A binder at this site on a bacterial nucleoside 2-deoxyribosyltransferase faced a chemically mixed surface. Aromatic and aliphatic side chains lay among charged groups and exposed backbone, spread over helices, strands and loops. Covering the nonpolar parts meant displacing water without leaving the neighbouring polar groups short of partners. All structures and outcomes described here came from computation, and none was verified by measurement.

Target sequence: MGGLSRPEKSVYLAGAIERAPDGGATWRSRVQALLTQLGFSVFNPCIEEFEVLDAEEKKHFRQWKTENPERFQKAIRKILDRDLHHLMHHTALIVCYFDRYAMEGAGTAGELTLAYWAGIPVYLVLGIPRADVPSWILGCATRIFEDFTSLEEAFREHCRNGQVSAMVAGGGHGL

Starting binder, a 113-residue nanobody: QVQLVESGGGLVQPGRSLRLSCAASGYDLSDFAMAWYRQAPGKQRELVASIRYRGVLNYADSVKGRFTISRDNGKNTVYLQMNSLKPEDTAVYYCNVVLLDYWGQGTQVTVSS

Folding the sequences together gives this model.
């Protein structure tokens, strides 16, 4: 390797996990399905959250937040290390759903700040009124979308005009 | 249809300079990281330099201090200024749009006495 990591190729799906009622899974599944169909590589933290934790950590890690802070910190650092490594070394663009749960936590803001500093574009989907989004978060954004439909159309437009494979009209082969 | 056209390659003596251009057409690429790769005969294609949408730069160790990547979003064009060229810089140089994985056809650079 000539001193550089592999070029960034994936779309990172940022947003609330811990505080979100469904772990942020529903919107990520929707966006990942389209992006994968359009030929993009996708990093979905929800799907891979527990691959880095051992069985004991998976079972007890959230309880350790108050009951065993040292074990909690070791466990959460495994998730942080995985996610931030992917963000810094493999991510070409972030799609961020910024709703009230993302605003209540710190992880999403941290990821967007790192992306801004590193020159990684941020496509921000608003889950709350623009006026309620913190100024810092708006400043990190490259493009801002009012809903997932407009975000998805932006990605379709990227593929309509380029070499990345667009939708393949495959009858029933999708899964 | 997005097209990437590299130009500016040629035969030069060691120690001289070349400036490569990658002109993009058919789509505004200002949001995307752009990269230059090179491939010498019998070798794998390797990353030379990249530039992110806010101008954050990366370089291979073998070219640091000699090569400079830049972009002009108004012209939808990425440049590679190659100074102090060495015989080991001889390769076909390719332009790439990272996320979208678009590639140009390449331009030959030959550094020889």
């Amino acid at each position: 390797m000539g001193g550089l990591s592999r070029p960034e190729k994936s779309v990172y799906l940022a947003g609330a996990i811990e505080r979100a009622p469904d772990g942020g899974a529903t919107w990520r599944s929707r966006v990942q399905a389209l992006l994968t169909q359009l030929g993009f590589s996708v990093f979905n933290p929800c799907i891979e959250e527990f691959e880095v934790l051992d069985a004991e950590e998976k079972k007890h890690f959230r309880q350790w937040k108050t009951e065993n802070p040292e074990r909690f910190q070791k466990a959460i650092r495994k998730i942080l290390d995985r996610d931030l490594h992917h963000l810094m070394h493999h991510t070409a663009l972030i799609v961020c759903y910024f709703d009230r749960y993302a605003m209540e936590g710190a992880g999403t803001a941290g990821e967007l700040t790192l992306a801004y500093w590193a020159g990684i574009p941020v496509y921000l989907v608003l889950g709350i009124p623009r006026a309620d989004v913190p100024s810092w978060i708006l400043g990190c954004a490259t493009r801002i979308f009012e809903d997932f439909t407009s975000l998805e159309e932006a990605f379709r437009e990227h593929c309509r005009n380029g070499q990345v494979s667009a939708m393949v009209a495959g009858g029933g082969h999708g899964l | 249809q997005v097209q990437l056209v590299e130009s500016g390659g040629g035969l030069v003596q060691p120690g001289r300079s070349l400036r490569l251009s990658c002109a993009a057409s058919g789509y505004d690429l200002s949001d995307f990281a752009m990269a230059w790769y090179r491939q010498a005969p019998g070798k794998q294609r390797e990353l030379v330099a990249s530039i992110r949408y806010r101008g954050v730069l990366n370089y291979a160790d073998s070219v640091k201090g000699r090569f400079t990547i830049s972009r002009d979003n108004g012209k939808n064009t990425v440049y590679l200024q190659m100074n102090s060229l060495k015989p080991e810089d001889t390769a076909v140089y390719y332009c790439n749009v990272v996320l979208l994985d678009y590639w140009g056809q390449g331009t030959q650079v030959t550094v020889s006495s």

Residues were numbered sequentially along each chain, without an antibody numbering scheme. In the starting model, the binder's CDR1 loop lay against target His158, Asn161 and Tyr123. CDR2 followed the target from Tyr116 to Pro121, while CDR3 met Phe40, Ala92, Leu93 and His158. Each design was made from the best design so far and compared with it.

## Design 1: Val56Ile

Val56Ile in CDR2 was predicted to be deleterious. Valine rested against target Ala118, and isoleucine kept that contact, but the binder shifted on the target. The extra carbon found no new partner, which suggested that this small nonpolar contact had little use for more bulk. Val56 was retained.

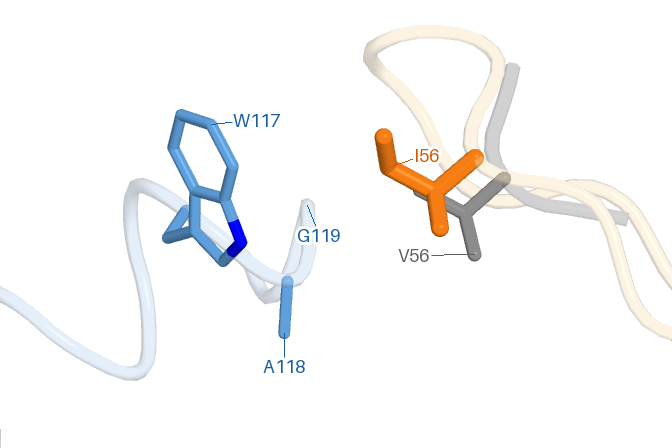
Val56Ile beside target Trp117, Ala118 and Gly119, with the old side chain in gray, the new one in orange and target residues in blue. Here and below, any dashes link polar atoms that lie close in one sampled model; only those that persist from model to model count as bonds in the text.

## Design 2: Leu100Arg

The CDR3 substitution Leu100Arg gave a far poorer predicted binder. Leucine had lain against the rings of target Phe40 and His158, whereas the arginine variant could not be placed reliably on the target. A charged group is costly to remove from water, and this ring-lined patch probably offered too little in return.

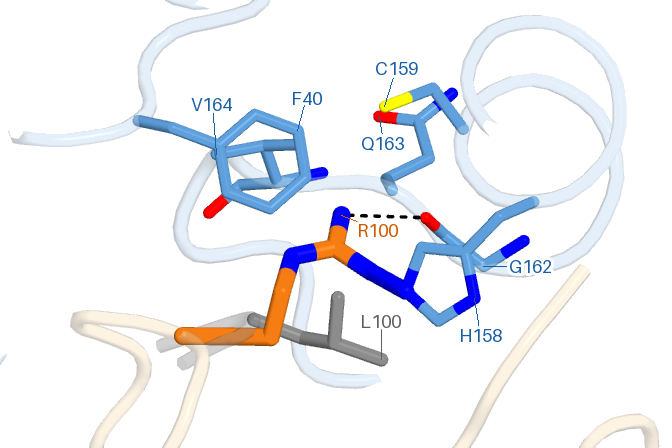
Leu100Arg near target Phe40, His158 and Val164.

## Design 3: Tyr53Glu

Tyr53Glu in CDR2 was predicted to be severely damaging. Tyrosine had covered target Gly119, Ile120, Pro121 and Thr142 and formed a hydrogen bond to the threonine. With glutamate, no dependable binding arrangement emerged. The likely cause was the exchange of a broad nonpolar surface for a carboxylate over uncharged target residues.

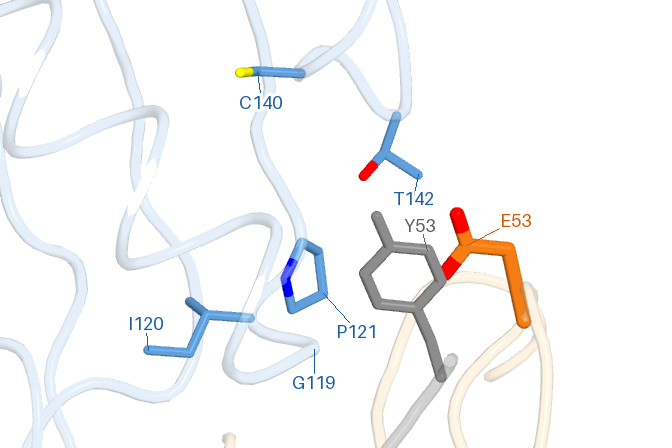
Tyr53Glu beside target Gly119, Ile120, Pro121 and Thr142.

## Design 4: Val56Glu

Val56Glu was predicted to be strongly deleterious. Valine had touched target Ala118, but the position of the glutamate variant on the target was uncertain. An alanine methyl group cannot compensate a charge. Together with the isoleucine result, this suggested that position 56 suited a side chain that was both compact and nonpolar.

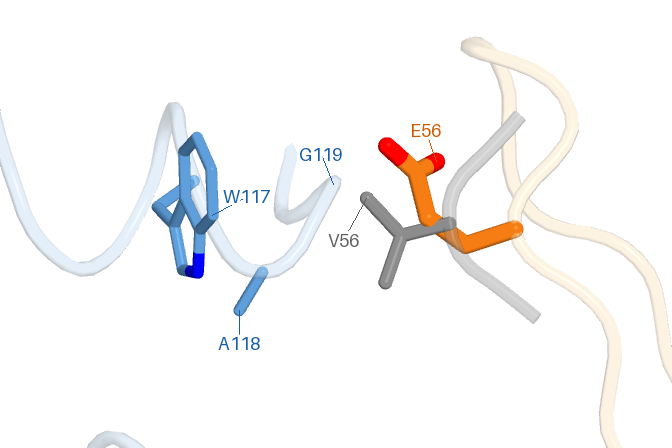
Val56Glu next to target Trp117, Ala118 and Gly119.

## Design 5: Gly26Asp

Gly26Asp in CDR1 was predicted to be neutral. Neither residue made a persistent contact with the target. The binder nevertheless shifted: its Tyr53 gained a backbone-to-backbone hydrogen bond with target Gly119, while losing contact with Ile120 and the hydrogen bond to Thr142. These changes may have offset one another, and the substitution was not carried forward.

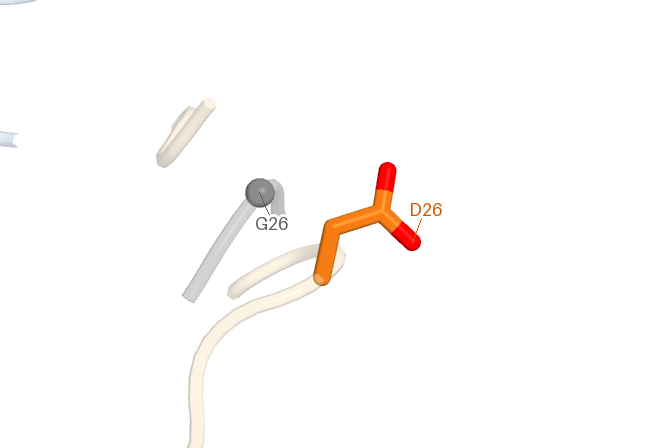
Gly26Asp, with no target residue near enough to be drawn.

## Design 6: Tyr59Leu

At the edge of CDR2, Tyr59Leu was predicted to be tolerated, with no clear gain. Tyrosine had only grazed target Gly3 and Leu4, and leucine made no lasting contact. Elsewhere, binder Tyr102 lost its hydrogen bond to the backbone of target Gly162. Neither loss appeared to matter much, and the starting sequence remained the best design so far.

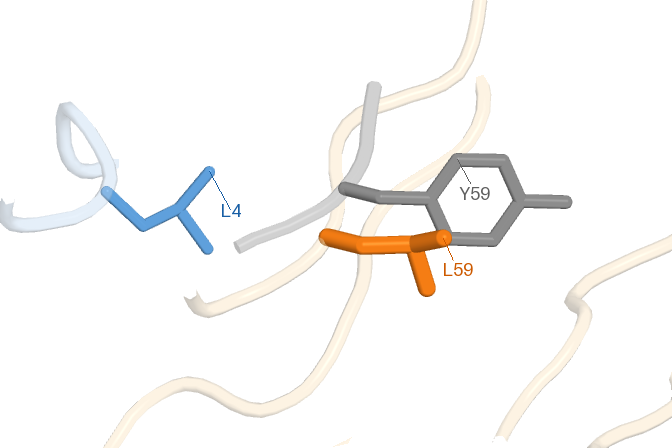
Tyr59Leu near target Leu4.

## Design 7: Leu99Tyr

Leu99Tyr in CDR3 produced a much poorer predicted binder. Leucine had sat against a hydrophobic cluster formed by target Phe40, Ala92 and Leu93, and the tyrosine variant yielded no trustworthy model of the complex. A longer, rigid ring ending in a hydroxyl group probably could not fit the space occupied by the branched aliphatic side chain.

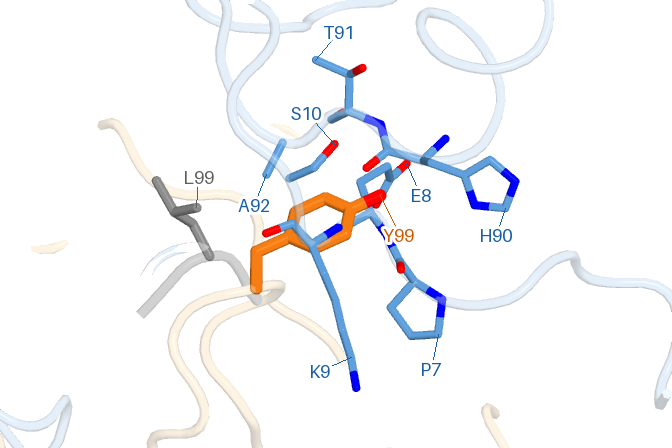
Leu99Tyr, with the variant laid onto the earlier design's pose, near target Pro7 to Ser10 and His90 to Ala92.

## Design 8: Asp101Glu

Asp101Glu in CDR3 left predicted binding essentially unchanged. Neither acidic side chain engaged the target consistently, so lengthening it while keeping the charge plausibly had little effect. Binder Tyr53 again lost its hydrogen bond to target Thr142 without an evident penalty, suggesting that this bond was dispensable. Asp101 was kept.

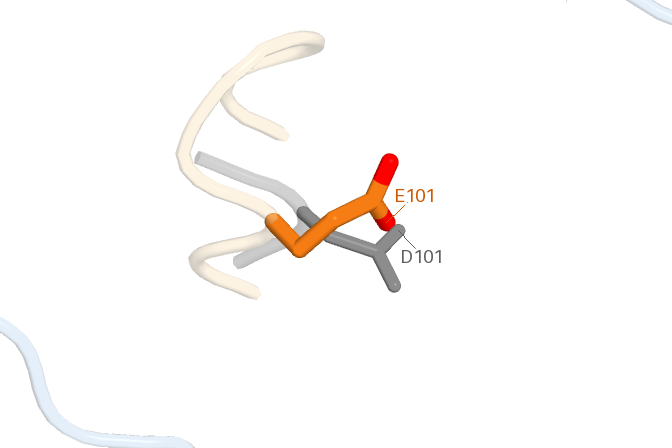
Asp101Glu, shown without target residues because none lay close enough.

## Design 9: Leu100Asn

Leu100Asn was predicted to be highly damaging. Where leucine had contacted target Phe40 and His158, asparagine left the binder without a well-defined position. Asparagine is uncharged and close to leucine in size, so charge and length alone were unlikely to explain the earlier arginine result. Both outcomes pointed to a need for nonpolar surface here.

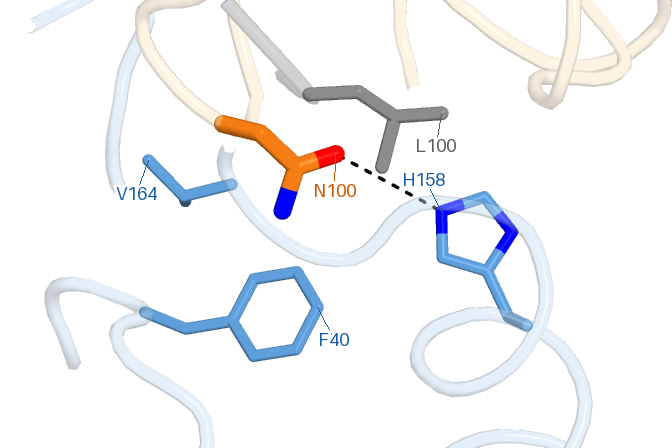
Leu100Asn beside target Phe40, His158 and Val164.

## Design 10: Arg52Leu

Arg52Leu in CDR2 was predicted to be deleterious. Arginine had formed a salt bridge with target Glu8, donated a hydrogen bond to the backbone of Ala118 and lain along Ala118, Gly119 and Ile120. The leucine variant could not be positioned with confidence. Leucine lacks both the reach and the polar end of arginine, and this result did not separate their contributions. Arg52 stayed in place.

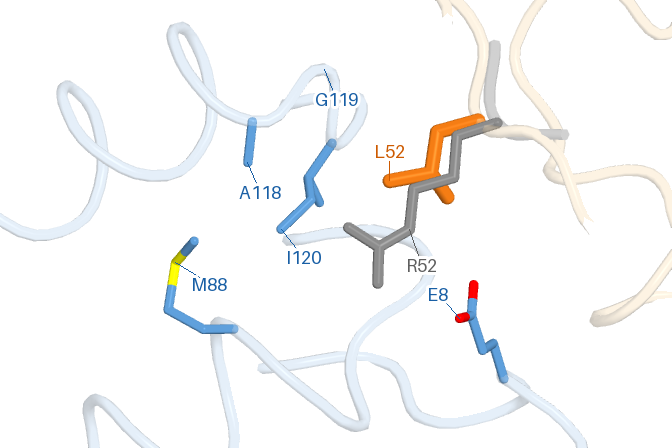
Arg52Leu among target Glu8, Met88, Ala118, Gly119 and Ile120.

## Design 11: Tyr27Gln/Val98Pro

Tyr27Gln/Val98Pro, in CDR1 and CDR3 respectively, was predicted to be advantageous. Glutamine preserved tyrosine's hydrogen bond to target His158 but gave up the ring's packing against His158 and Asn161. Valine had rested on target Pro7 and Glu8, whereas proline only brushed these residues and Lys9. In CDR2, binder Tyr53 gained the backbone hydrogen bond to target Gly119 and lost its Ile120 contact and Thr142 hydrogen bond. Binder Arg54 lost its hydrogen bond to the backbone of target Tyr116.

These contacts did not readily explain the gain. Proline may have stiffened CDR3 in a useful shape, but neither substitution was tested alone, so neither could be credited. Both were carried forward in the new best design so far.

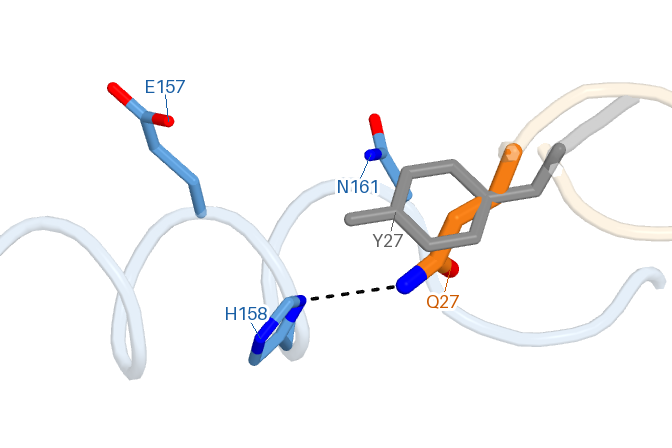
The Tyr27Gln substitution beside target Glu157, His158 and Asn161.

## Design 12: Leu99Tyr/Leu100Tyr

Leu99Tyr/Leu100Tyr was a far poorer predicted binder than design 11. In that design, binder Leu99 contacted target Phe40, Ala92 and Leu93, and Leu100 contacted Phe40. With both tyrosines, the model found no reliable placement. Leu99Tyr alone had already been severely damaging in the predictions and could have accounted for the result, leaving the effect of tyrosine at position 100 unresolved.

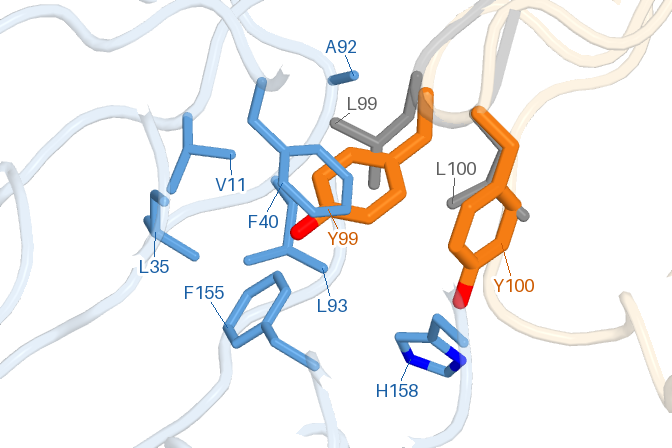
Leu99Tyr/Leu100Tyr, with the variant laid onto the earlier design's pose, near target Phe40, Ala92, Leu93 and His158.

## Design 13: Asp31Lys

Asp31Lys in CDR1 was predicted to be very damaging. Aspartate, which had formed a hydrogen bond to target Tyr123 in the starting model, lay against Thr142 in the best design so far. The lysine variant had no convincing bound arrangement. Reversing the charge near target Arg143 may have introduced repulsion, although the longer side chain could also have crowded the site.

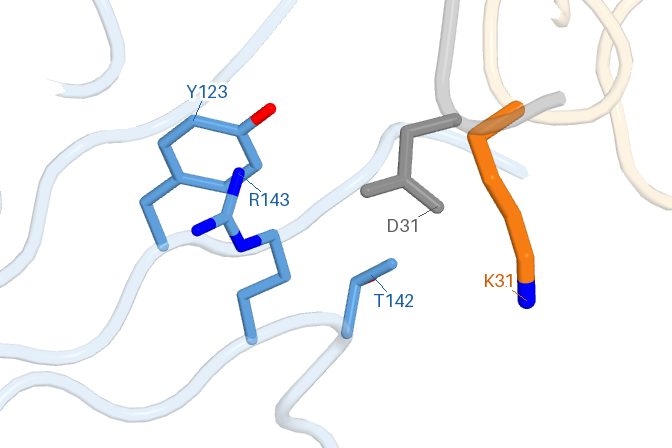
Asp31Lys near target Tyr123, Thr142 and Arg143.

## Design 14: Tyr53Met

Tyr53Met was predicted to be beneficial. Methionine kept the backbone hydrogen bond to target Gly119 and the contacts with Gly119 and Pro121, but not tyrosine's contact with Thr142. The binder shifted, and its Arg54 exchanged a hydrogen bond to the target Tyr116 side chain for one to that residue's backbone. Binder Arg52 lost a hydrogen bond to the backbone of target Met88.

Unlike glutamate, methionine preserved a nonpolar surface, and its flexibility may have let CDR2 settle more comfortably than the tyrosine ring allowed. This became the best design so far.

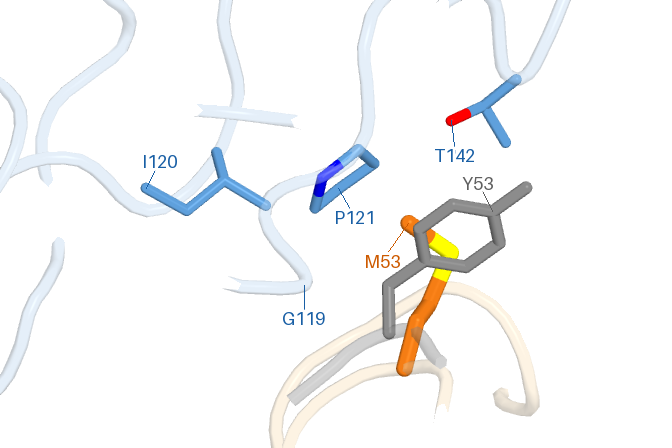
Tyr53Met beside target Gly119, Ile120, Pro121 and Thr142.

## Design 15: Met53Val

Met53Val yielded a poorer predicted binder. Valine matched methionine's backbone hydrogen bond to target Gly119 and its contacts with Gly119 and Pro121, although neighbouring binder Arg52 lost contact with target Ile120. Nonpolar character alone thus seemed insufficient. A short side chain branched next to the backbone may have covered the loop less fully, and Met53 was retained.

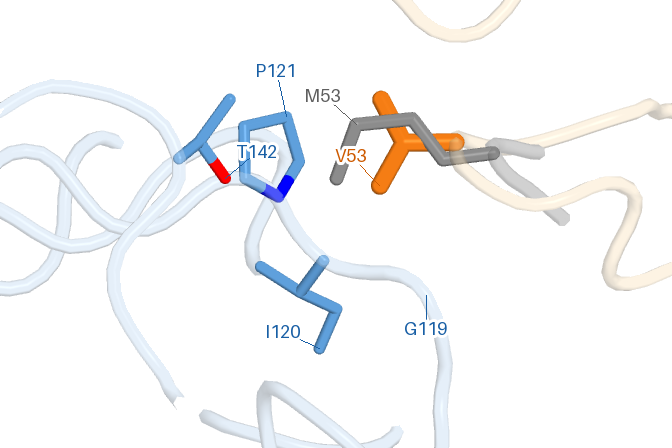
Met53Val next to target Gly119, Ile120, Pro121 and Thr142.

## Design 16: Leu100Phe

Leu100Phe was predicted to be advantageous and was carried forward. Like leucine, phenylalanine contacted target Phe40 and His158. With the partners unchanged, the gain probably came from a broader nonpolar face against their rings. That reading also fitted the poor predictions for arginine and asparagine at this position.

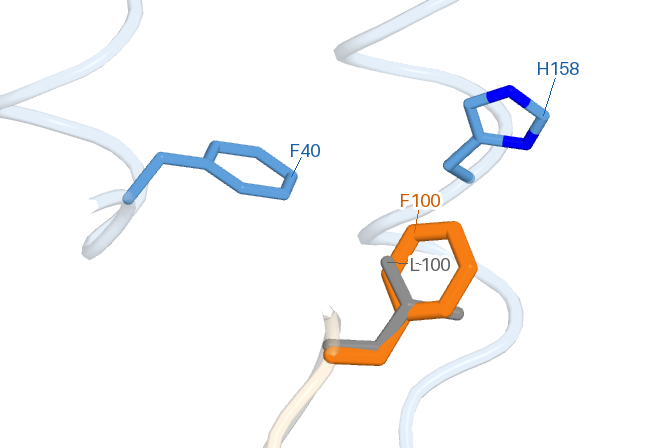
Leu100Phe beside target Phe40 and His158.

## The best design and the preferences of the site

Design 16 was the best overall, differing from the start by Tyr27Gln/Tyr53Met/Val98Pro/Leu100Phe. It was a far better predicted binder than the starting nanobody, and its interface was modelled with confidence.

Final sequence: QVQLVESGGGLVQPGRSLRLSCAASGQDLSDFAMAWYRQAPGKQRELVASIRMRGVLNYADSVKGRFTISRDNGKNTVYLQMNSLKPEDTAVYYCNVPLFDYWGQGTQVTVSS

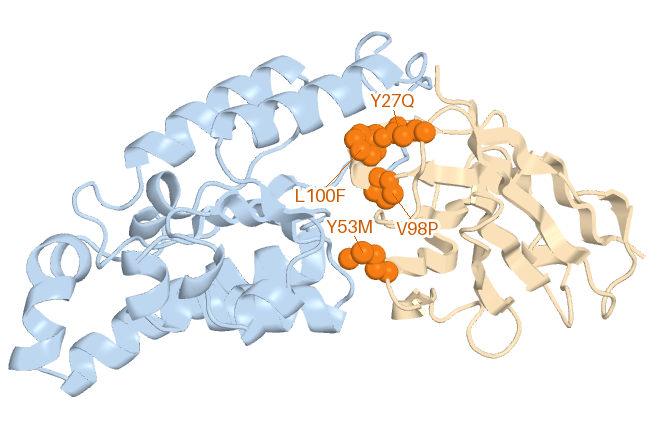
The whole final complex, with the target in pale blue, the binder in pale orange and the side chains that differ from the start as orange spheres.

The predictions favored a hydrophobic CDR3 anchor, with aliphatic Leu99 against target Phe40, Ala92 and Leu93, and aromatic Phe100 against Phe40 and His158. In CDR2 they favored a long, flexible, nonpolar Met53, which lay over target Gly119, Pro121 and Thr142 in the final model, and a compact Val56 against Ala118. Arg52 was preferred to leucine and kept its hydrogen bond to the Ala118 backbone, although the Glu8 salt bridge was absent from the final model.

Around this core, the predictions favored short, acidic Asp31 near target Thr142, and Gln27, bonded to His158, as a pair with Pro98. Binder Val2, Arg54 and Trp103 also formed hydrogen bonds to the target but were never varied. Positions 26, 59 and 101 were indifferent to the substitutions tried. The predictions argued against charge at positions 53, 56 and 100, a polar amide at 100, tyrosine at 99, lysine at 31, extra bulk at 56 and a short, branched side chain at 53.